Nanobody against a MafI family immunity protein: matching side chains to an acidic, partly greasy helical face

This site asks a binder for two kinds of chemistry at once. The target, a MafI family immunity protein from Streptomyces erythrochromogenes, presents helices rich in glutamate and aspartate, with leucine, phenylalanine and cysteine set among the acids. A nearby loop adds lysine, proline, histidine and leucine. A binder has to answer the negative charge and still cover the nonpolar patches. The binder here is a nanobody (VHH), changed at one or two positions at a time, always starting from the best design so far, the incumbent. Nothing was measured: the structures are computed, and each change in binding is read from how a structure prediction model rates the mutant's interface.

Target: MTVDRETLQAGWNQTRGHLEAARNHLAGLPHVDLSATLEFLEYNELELAFDCLAELGGDLDLPLGFWEHLDRAAREMRLYSDALHKPHLTAADLCRRHIAAASEQE
Starting nanobody: QVQLVESGGGLVQAGGSLRLSCAASGITFRKAKMAWYRQDPGKQRALVARISLLGSASYDDSVKGRFTISRDNAKNTVHLQMNSLKPEDTAVYYCNAYDGRSREEYWGQGTQVTVSS

Predicted starting complex, target first:
Amino acid sequence: MTVDRETLQAGWNQTRGHLEAARNHLAGLPHVDLSATLEFLEYNELELAFDCLAELGGDLDLPLGFWEHLDRAAREMRLYSDALHKPHLTAADLCRRHIAAASEQE
Amino acid sequence: QVQLVESGGGLVQAGGSLRLSCAASGITFRKAKMAWYRQDPGKQRALVARISLLGSASYDDSVKGRFTISRDNAKNTVHLQMNSLKPEDTAVYYCNAYDGRSREEYWGQGTQVTVSS
């Protein structure tokens, strides 16, 4: 049984929605270059878009909502899998650290 | 076929400098995360420095202020400028690439750096 086109597209649309919501936190901020992020979103390279957003956000004092959207995208794309077991190489580890730090401080 | 080829290693006196280079082929380089690792005899590889898709660098605390990672997307190369070298920097240095589209990680064969007292 193959997954139908509408189910696949709904899954990608949800992940893209989270990445766009995270991107909206960066919109209009000075000295933030979104050009790579916008390219990757345009061409549906969602993991690359995630990587750029996490890096850009890691240098900013953003609300938890930014990281929560990235966390949902990471879970949907399965970026926390064994293929990403080297957290110093992935933006997913940065996202986890921000989520964990917020949980400790409330 | 992805290949990472390191060069620039060698023997140098403490306080000296070396510049490591890694030439990448078979990968869309501008879309890869690049890093340098090193391995002491009998130990696991340890991260030395990494550079993101956007050019942001981070370093192990033991090399901060002495080592600089950089990338040249036009030449498909990543570099590690190593200054103020110490005997404890003696190791095999490996180039590493992660391609987020394929979710595959690649390693070079390593280049030896030896720092004498």

Numbering runs sequentially along each chain shown, so it won't match the usual antibody schemes.

In the starting model, the binder's CDR1 supplies positive charge: R30, K31 and K33 form salt bridges with target E39, E45 and D51. In CDR2, L53 packs on F40 and L48, and L54 on C52, E55 and L56, while the side chain of R50 hydrogen-bonds to the backbone of H88. CDR3 brings Y98 and R103 to E47.

The first mutant was R103F, in CDR3. R103 formed a salt bridge with target E47, and its side chain hydrogen-bonded to the backbone of M77. The mutation is predicted to be deleterious, so the starting design remained the incumbent. The model gave no reliable placement for F103, so its contacts can't be read. Phenylalanine has no charge to offer E47, which probably explains part of the loss.

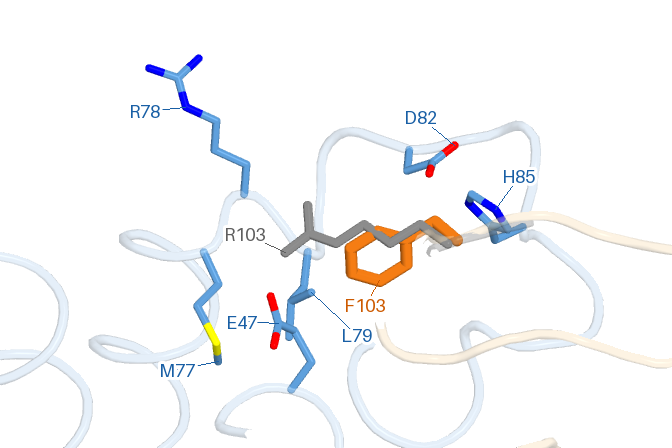
Close-up of R103F, with the old side chain in gray, the new one in orange and target residues including E47, M77 and D82 in blue. The close-ups each come from a single predicted structure, whose polar contacts are dashed; the text counts only contacts that most of the models share.

Next came S52V, in CDR2, where the side chain of S52 hydrogen-bonded to target E55. This one is predicted to be beneficial, and S52V became the incumbent. V52 packed on E55 instead. Next to it, L53 gained packing on C52, and the backbones of L53 and L54 both hydrogen-bonded to E55. Those new bonds may more than repay the one lost.

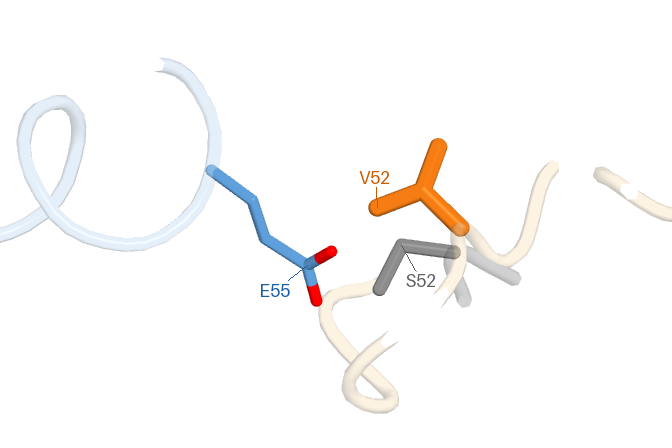
Close-up of S52V beside target E55.

L54F changed the neighboring CDR2 leucine, which packed on target C52, E55 and L56 while its backbone held E55. Predicted affinity falls sharply, and the incumbent stayed. F54 had no dependable pose. Since phenylalanine is also nonpolar, its larger size is the likelier problem.

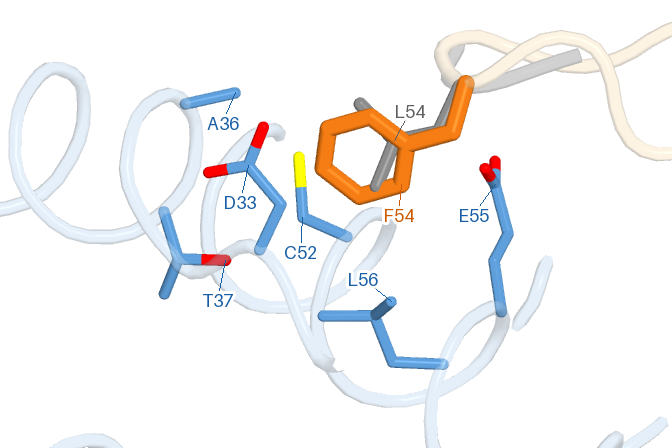
Close-up of L54F with target residues including A36, C52, E55 and L56.

The double mutant L53Y + R101K touched CDR2 and CDR3. L53 packed on target L48 and C52, with a backbone hydrogen bond to E55; R101 made a salt bridge with E45 and packed on L48. The pair is predicted to be strongly damaging and was dropped. Neither new side chain was placed with confidence. K101 keeps the positive charge, so the bulkier, more polar Y53 is a reasonable suspect, but the pair doesn't settle it.

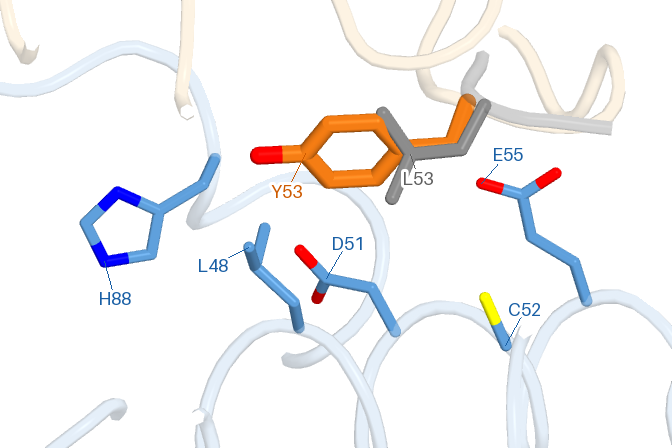
Close-up of L53Y with target residues including L48, C52 and E55.

R103Y + E105W altered two CDR3 positions. In this incumbent, R103 formed salt bridges with both E47 and D82 of the target and still reached the backbone of M77, while E105 hydrogen-bonded to H88. The mutant underperforms in silico, so the incumbent held. Y103 kept a hydrogen bond to E47 and packed on it, but lost D82 and M77. W105 packed on K86, P87 and H88, and L53 lost its contact with L48. The added loop packing apparently didn't make up for the lost charge pairing.

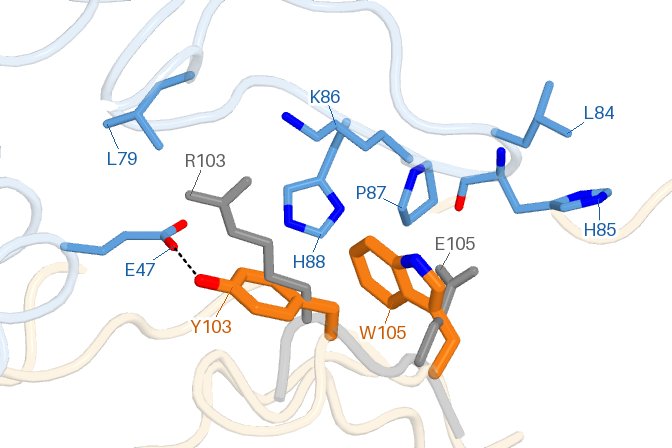
Close-up of R103Y and E105W with target residues including E47, K86, P87 and H88.

R50S + L54H changed two CDR2 residues. R50 packed on target H88 and hydrogen-bonded to its backbone; L54 had the same C52, E55 and L56 contacts as before. The mutant is expected to be a much weaker binder, and the incumbent was kept. No trustworthy interface was predicted. Histidine is more polar than leucine and serine is far shorter than arginine, so either change could have hurt.

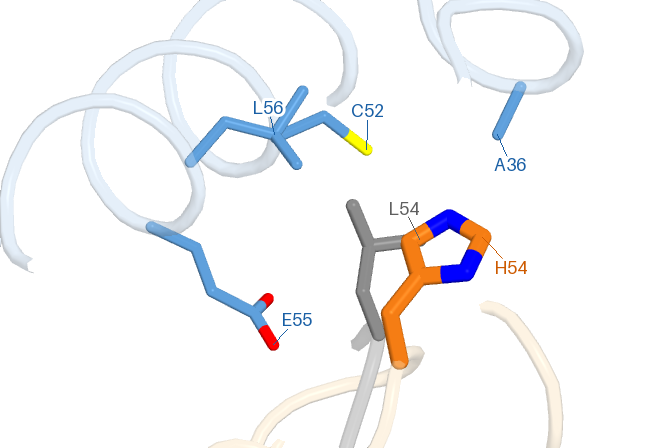
Close-up of L54H, laid onto the earlier design's pose, with target A36, C52, E55 and L56.

Y98T + R101Y went back to CDR3. Y98 hydrogen-bonded to target E47 and packed on L89, and R101 paired with E45 and packed on L48. Together the mutations are predicted to be deleterious, and the incumbent stood. Neither T98 nor Y101 held a steady contact, and Y37 also lost H88. Losing an aromatic ring at one position and a positive charge at the other is the likely cause, in unknown proportion.

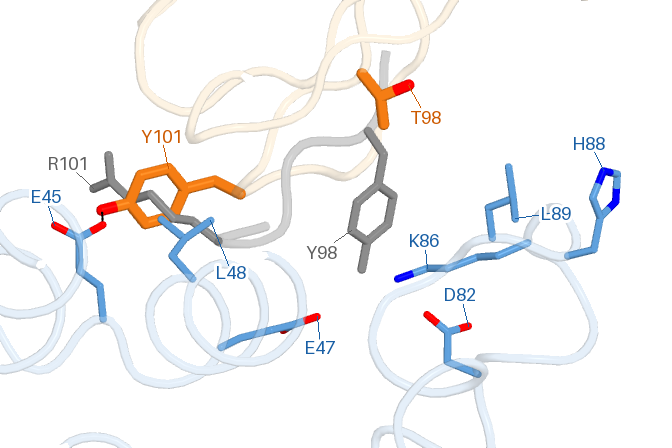
Close-up of Y98T and R101Y with target residues including E45, E47, L48 and L89.

A32V + S56K paired a CDR1 mutation with a CDR2 one. A32 had no steady contact with the target, while S56 packed on E55 and hydrogen-bonded to it through both side chain and backbone. The double mutant is predicted to be advantageous and became the incumbent. K56 formed a salt bridge with D59, and V32, like A32, touched nothing steadily. The new charge pair is a plausible source of the gain, but the two mutations weren't separated here.

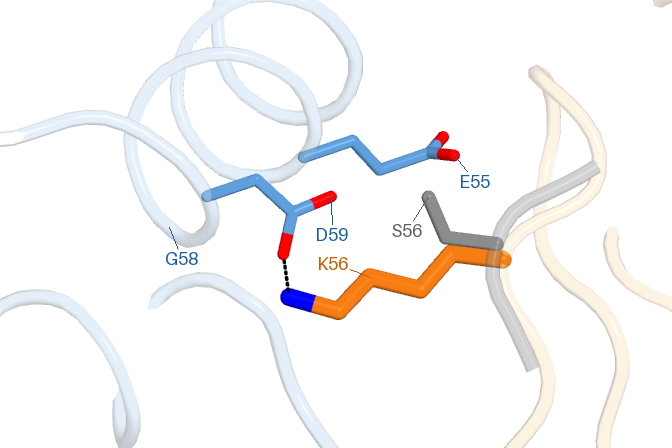
Close-up of S56K with target E55, G58 and D59.

R103Y was then made alone. R103 still bridged target E47 and D82 and reached the M77 backbone. Predicted affinity falls steeply, and the incumbent stayed. Y103 kept only a hydrogen bond to E47, which suggests that a polar aromatic can't stand in for the positive charge. The same mutation looked less harmful alongside E105W, but that was in an earlier incumbent, so W105 can't be credited.

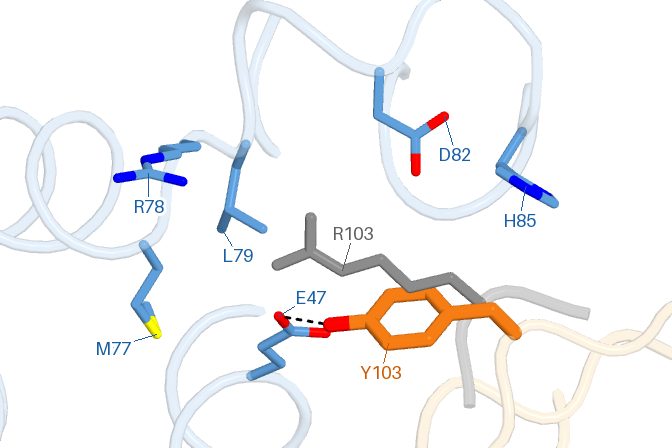
Close-up of R103Y with target residues including E47, M77 and D82.

L54R + Y98F followed. L54 still packed on target C52, E55 and L56, and Y98 hydrogen-bonded to D82 in this incumbent. The combination is predicted to be severely damaging, and it was rejected. The model couldn't place either residue confidently. A charged chain in a largely nonpolar spot is a likely fault, though F98 also gives up the tyrosine's hydroxyl.

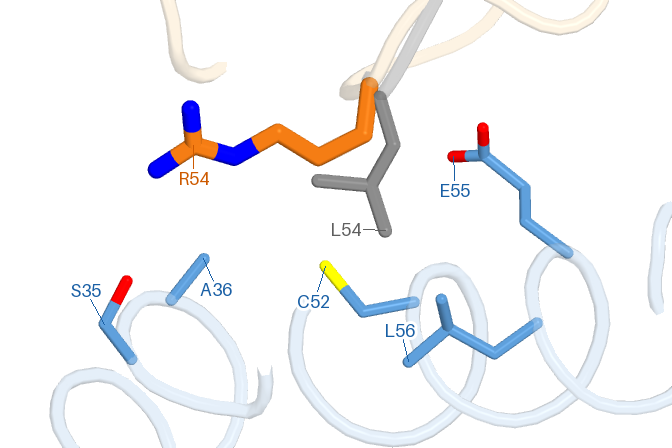
Close-up of L54R, laid onto the earlier design's pose, with target residues including C52, E55 and L56.

Y98R + R103Y put an arginine at 98 while removing the one at 103. Y98 hydrogen-bonded to target D82; R103 paired with E47 and D82. In silico the mutant underperforms by a wide margin, leaving the incumbent in place. The binder shifted: R98 packed on P87 and hydrogen-bonded to the backbone of H85, Y103 only grazed A83, L84 and H85, and R101 lost its salt bridge with E45. Positive charge at 98 evidently didn't replace positive charge at 103.

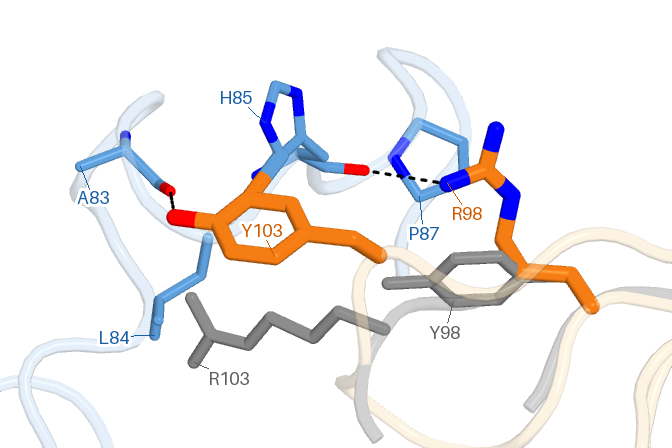
Close-up of R103Y and Y98R, with the old binder laid onto the new pose, and target A83, L84, H85 and P87.

L53Q tested CDR2 position 53 alone. L53 packed on target L48 and C52, with its backbone bonded to E55. The mutation is predicted to be highly deleterious, and the incumbent was unchanged. Q53 had no confident placement. A polar amide is probably a poor partner for L48 and C52.

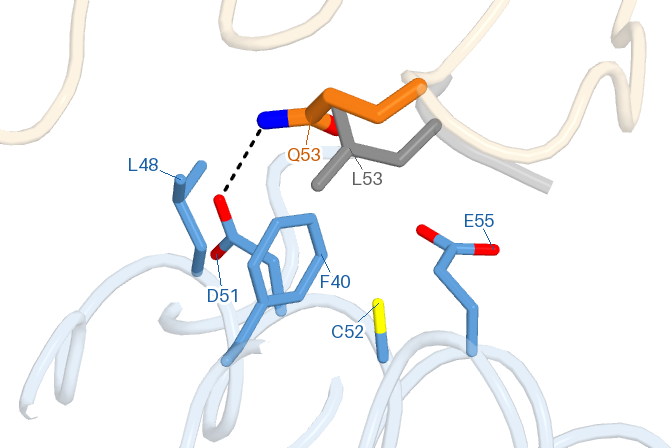
Close-up of L53Q with target residues including F40, L48 and C52.

V52G removed the CDR2 side chain that packed on target E55. The mutant is expected to be a stronger binder, and it became the incumbent. G52 made only marginal contact with E55, Y98 gained packing on E47, and R101 lost its salt bridge with E45. These contacts don't clearly explain the gain; perhaps a small residue simply lets its neighbors settle better.

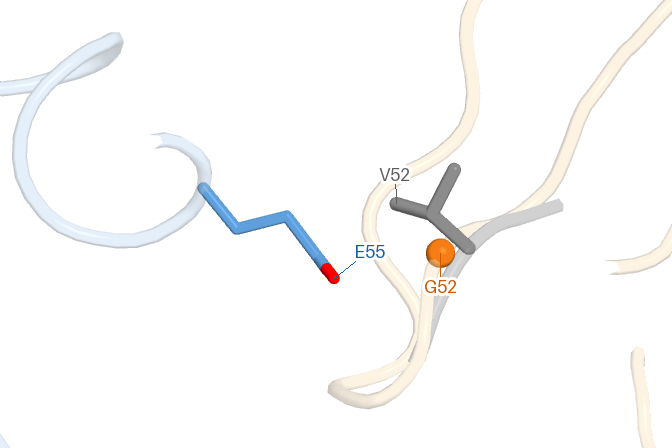
Close-up of V52G beside target E55.

Y98R was next tried by itself. Y98 now hydrogen-bonded to target E47 and packed on E47 and L89. The mutation is predicted to be very damaging, and the incumbent stayed. R98 found no steady partner, despite the acids nearby. K33 lost its contacts with L89, and Y37 its packing on H88. The loss of the aromatic ring probably matters more here than the added charge.

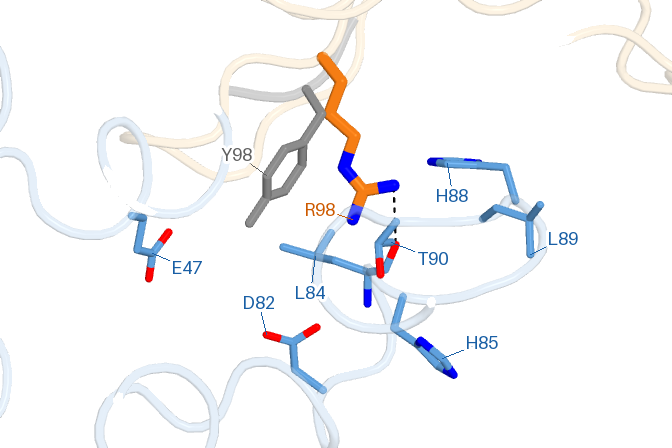
Close-up of Y98R with target residues including E47, D82, H88 and L89.

G52Q put a long polar side chain where glycine had barely met target E55. Predicted affinity falls, so the incumbent remained. Q52 packed on E55 and R50 picked up T90, but K33 lost L89 and Y98 lost its packing on E47. The bulk of glutamine may have disturbed these neighbors.

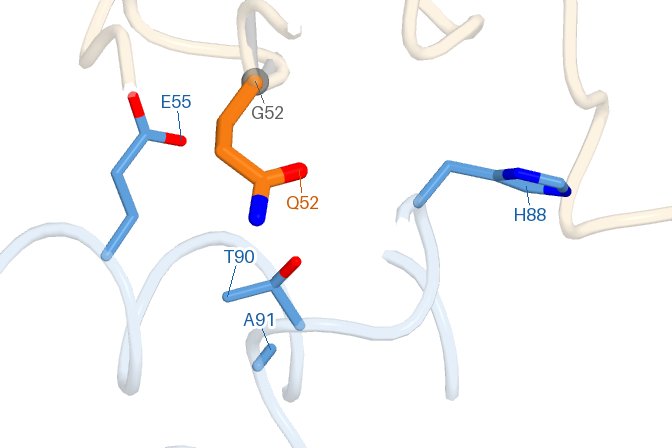
Close-up of G52Q with target E55, H88, T90 and A91.

L53K replaced the leucine that packed on target L48 and C52. It is predicted to be profoundly deleterious, and the incumbent was retained. K53 had no reliable pose. Acids lie close by, yet a charged chain seems unable to replace nonpolar contact here.

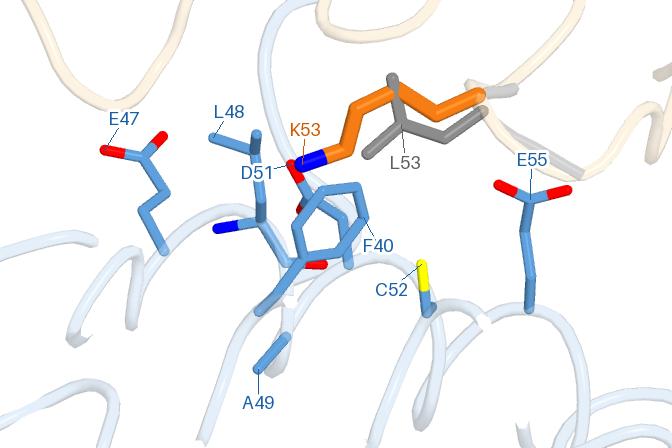
Close-up of L53K, laid onto the earlier design's pose, with target residues including F40, L48, D51 and C52.

K56Q removed the lysine that formed a salt bridge with target D59; K56 also packed on E55, with a backbone hydrogen bond to it. The mutation is predicted to be neutral, and the incumbent was kept. Q56 lost D59 but held E55 through packing, its backbone and a side-chain bond to the E55 backbone. That may offset the missing charge pair.

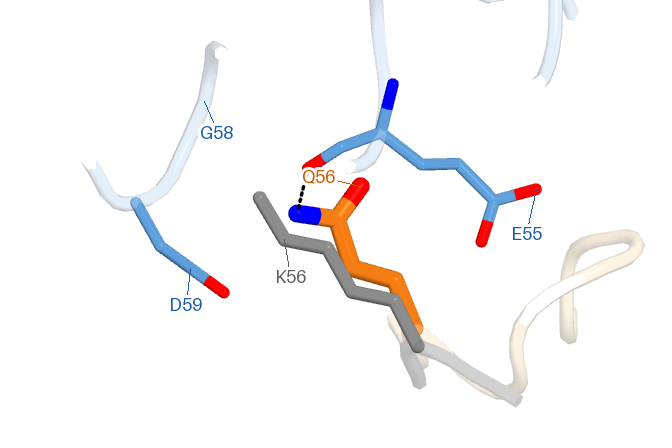
Close-up of K56Q with target E55, G58 and D59.

The best design overall is therefore the incumbent with A32V, S52G and S56K, which is predicted to bind far more strongly than the starting nanobody.

Final nanobody: QVQLVESGGGLVQAGGSLRLSCAASGITFRKVKMAWYRQDPGKQRALVARIGLLGKASYDDSVKGRFTISRDNAKNTVHLQMNSLKPEDTAVYYCNAYDGRSREEYWGQGTQVTVSS

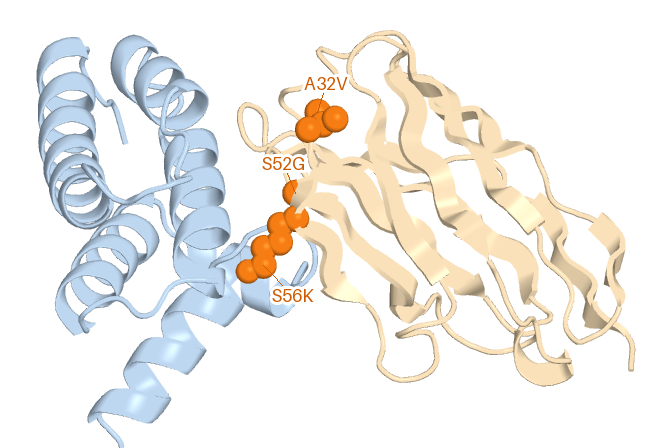
The whole final complex, with the target in pale blue, the binder in pale orange and the side chains that differ from the start as orange spheres.

What does this target want? The predictions favor leucine at binder positions 53 and 54, against L48, C52 and L56. At 53, glutamine and lysine each failed alone, and tyrosine failed in a pair. At 54, phenylalanine failed alone, and histidine and arginine failed in pairs. Both polarity and extra bulk look risky there.

Position 103 favors arginine, facing E47: phenylalanine and tyrosine each did worse alone. Position 98 favors tyrosine. Arginine failed there alone, while threonine and phenylalanine were tested only in pairs, so the evidence against them is weaker.

Position 52 favors a small residue. Glycine did better than valine, valine better than serine, and glutamine worse than glycine. More contact with E55 at that position wasn't a guide to success. At 56, lysine and glutamine look interchangeable, so the D59 salt bridge seems optional, and the share due to A32V remains unknown.

R50, R101 and E105 were changed only in losing pairs, so keeping them is the cautious choice. R30, K31 and K33 match the acids E39, E45 and D51 but were never varied. Overall, the predictions favor positive charge where it meets an acid, leucine over the nonpolar patch, and no assumption that one can replace the other.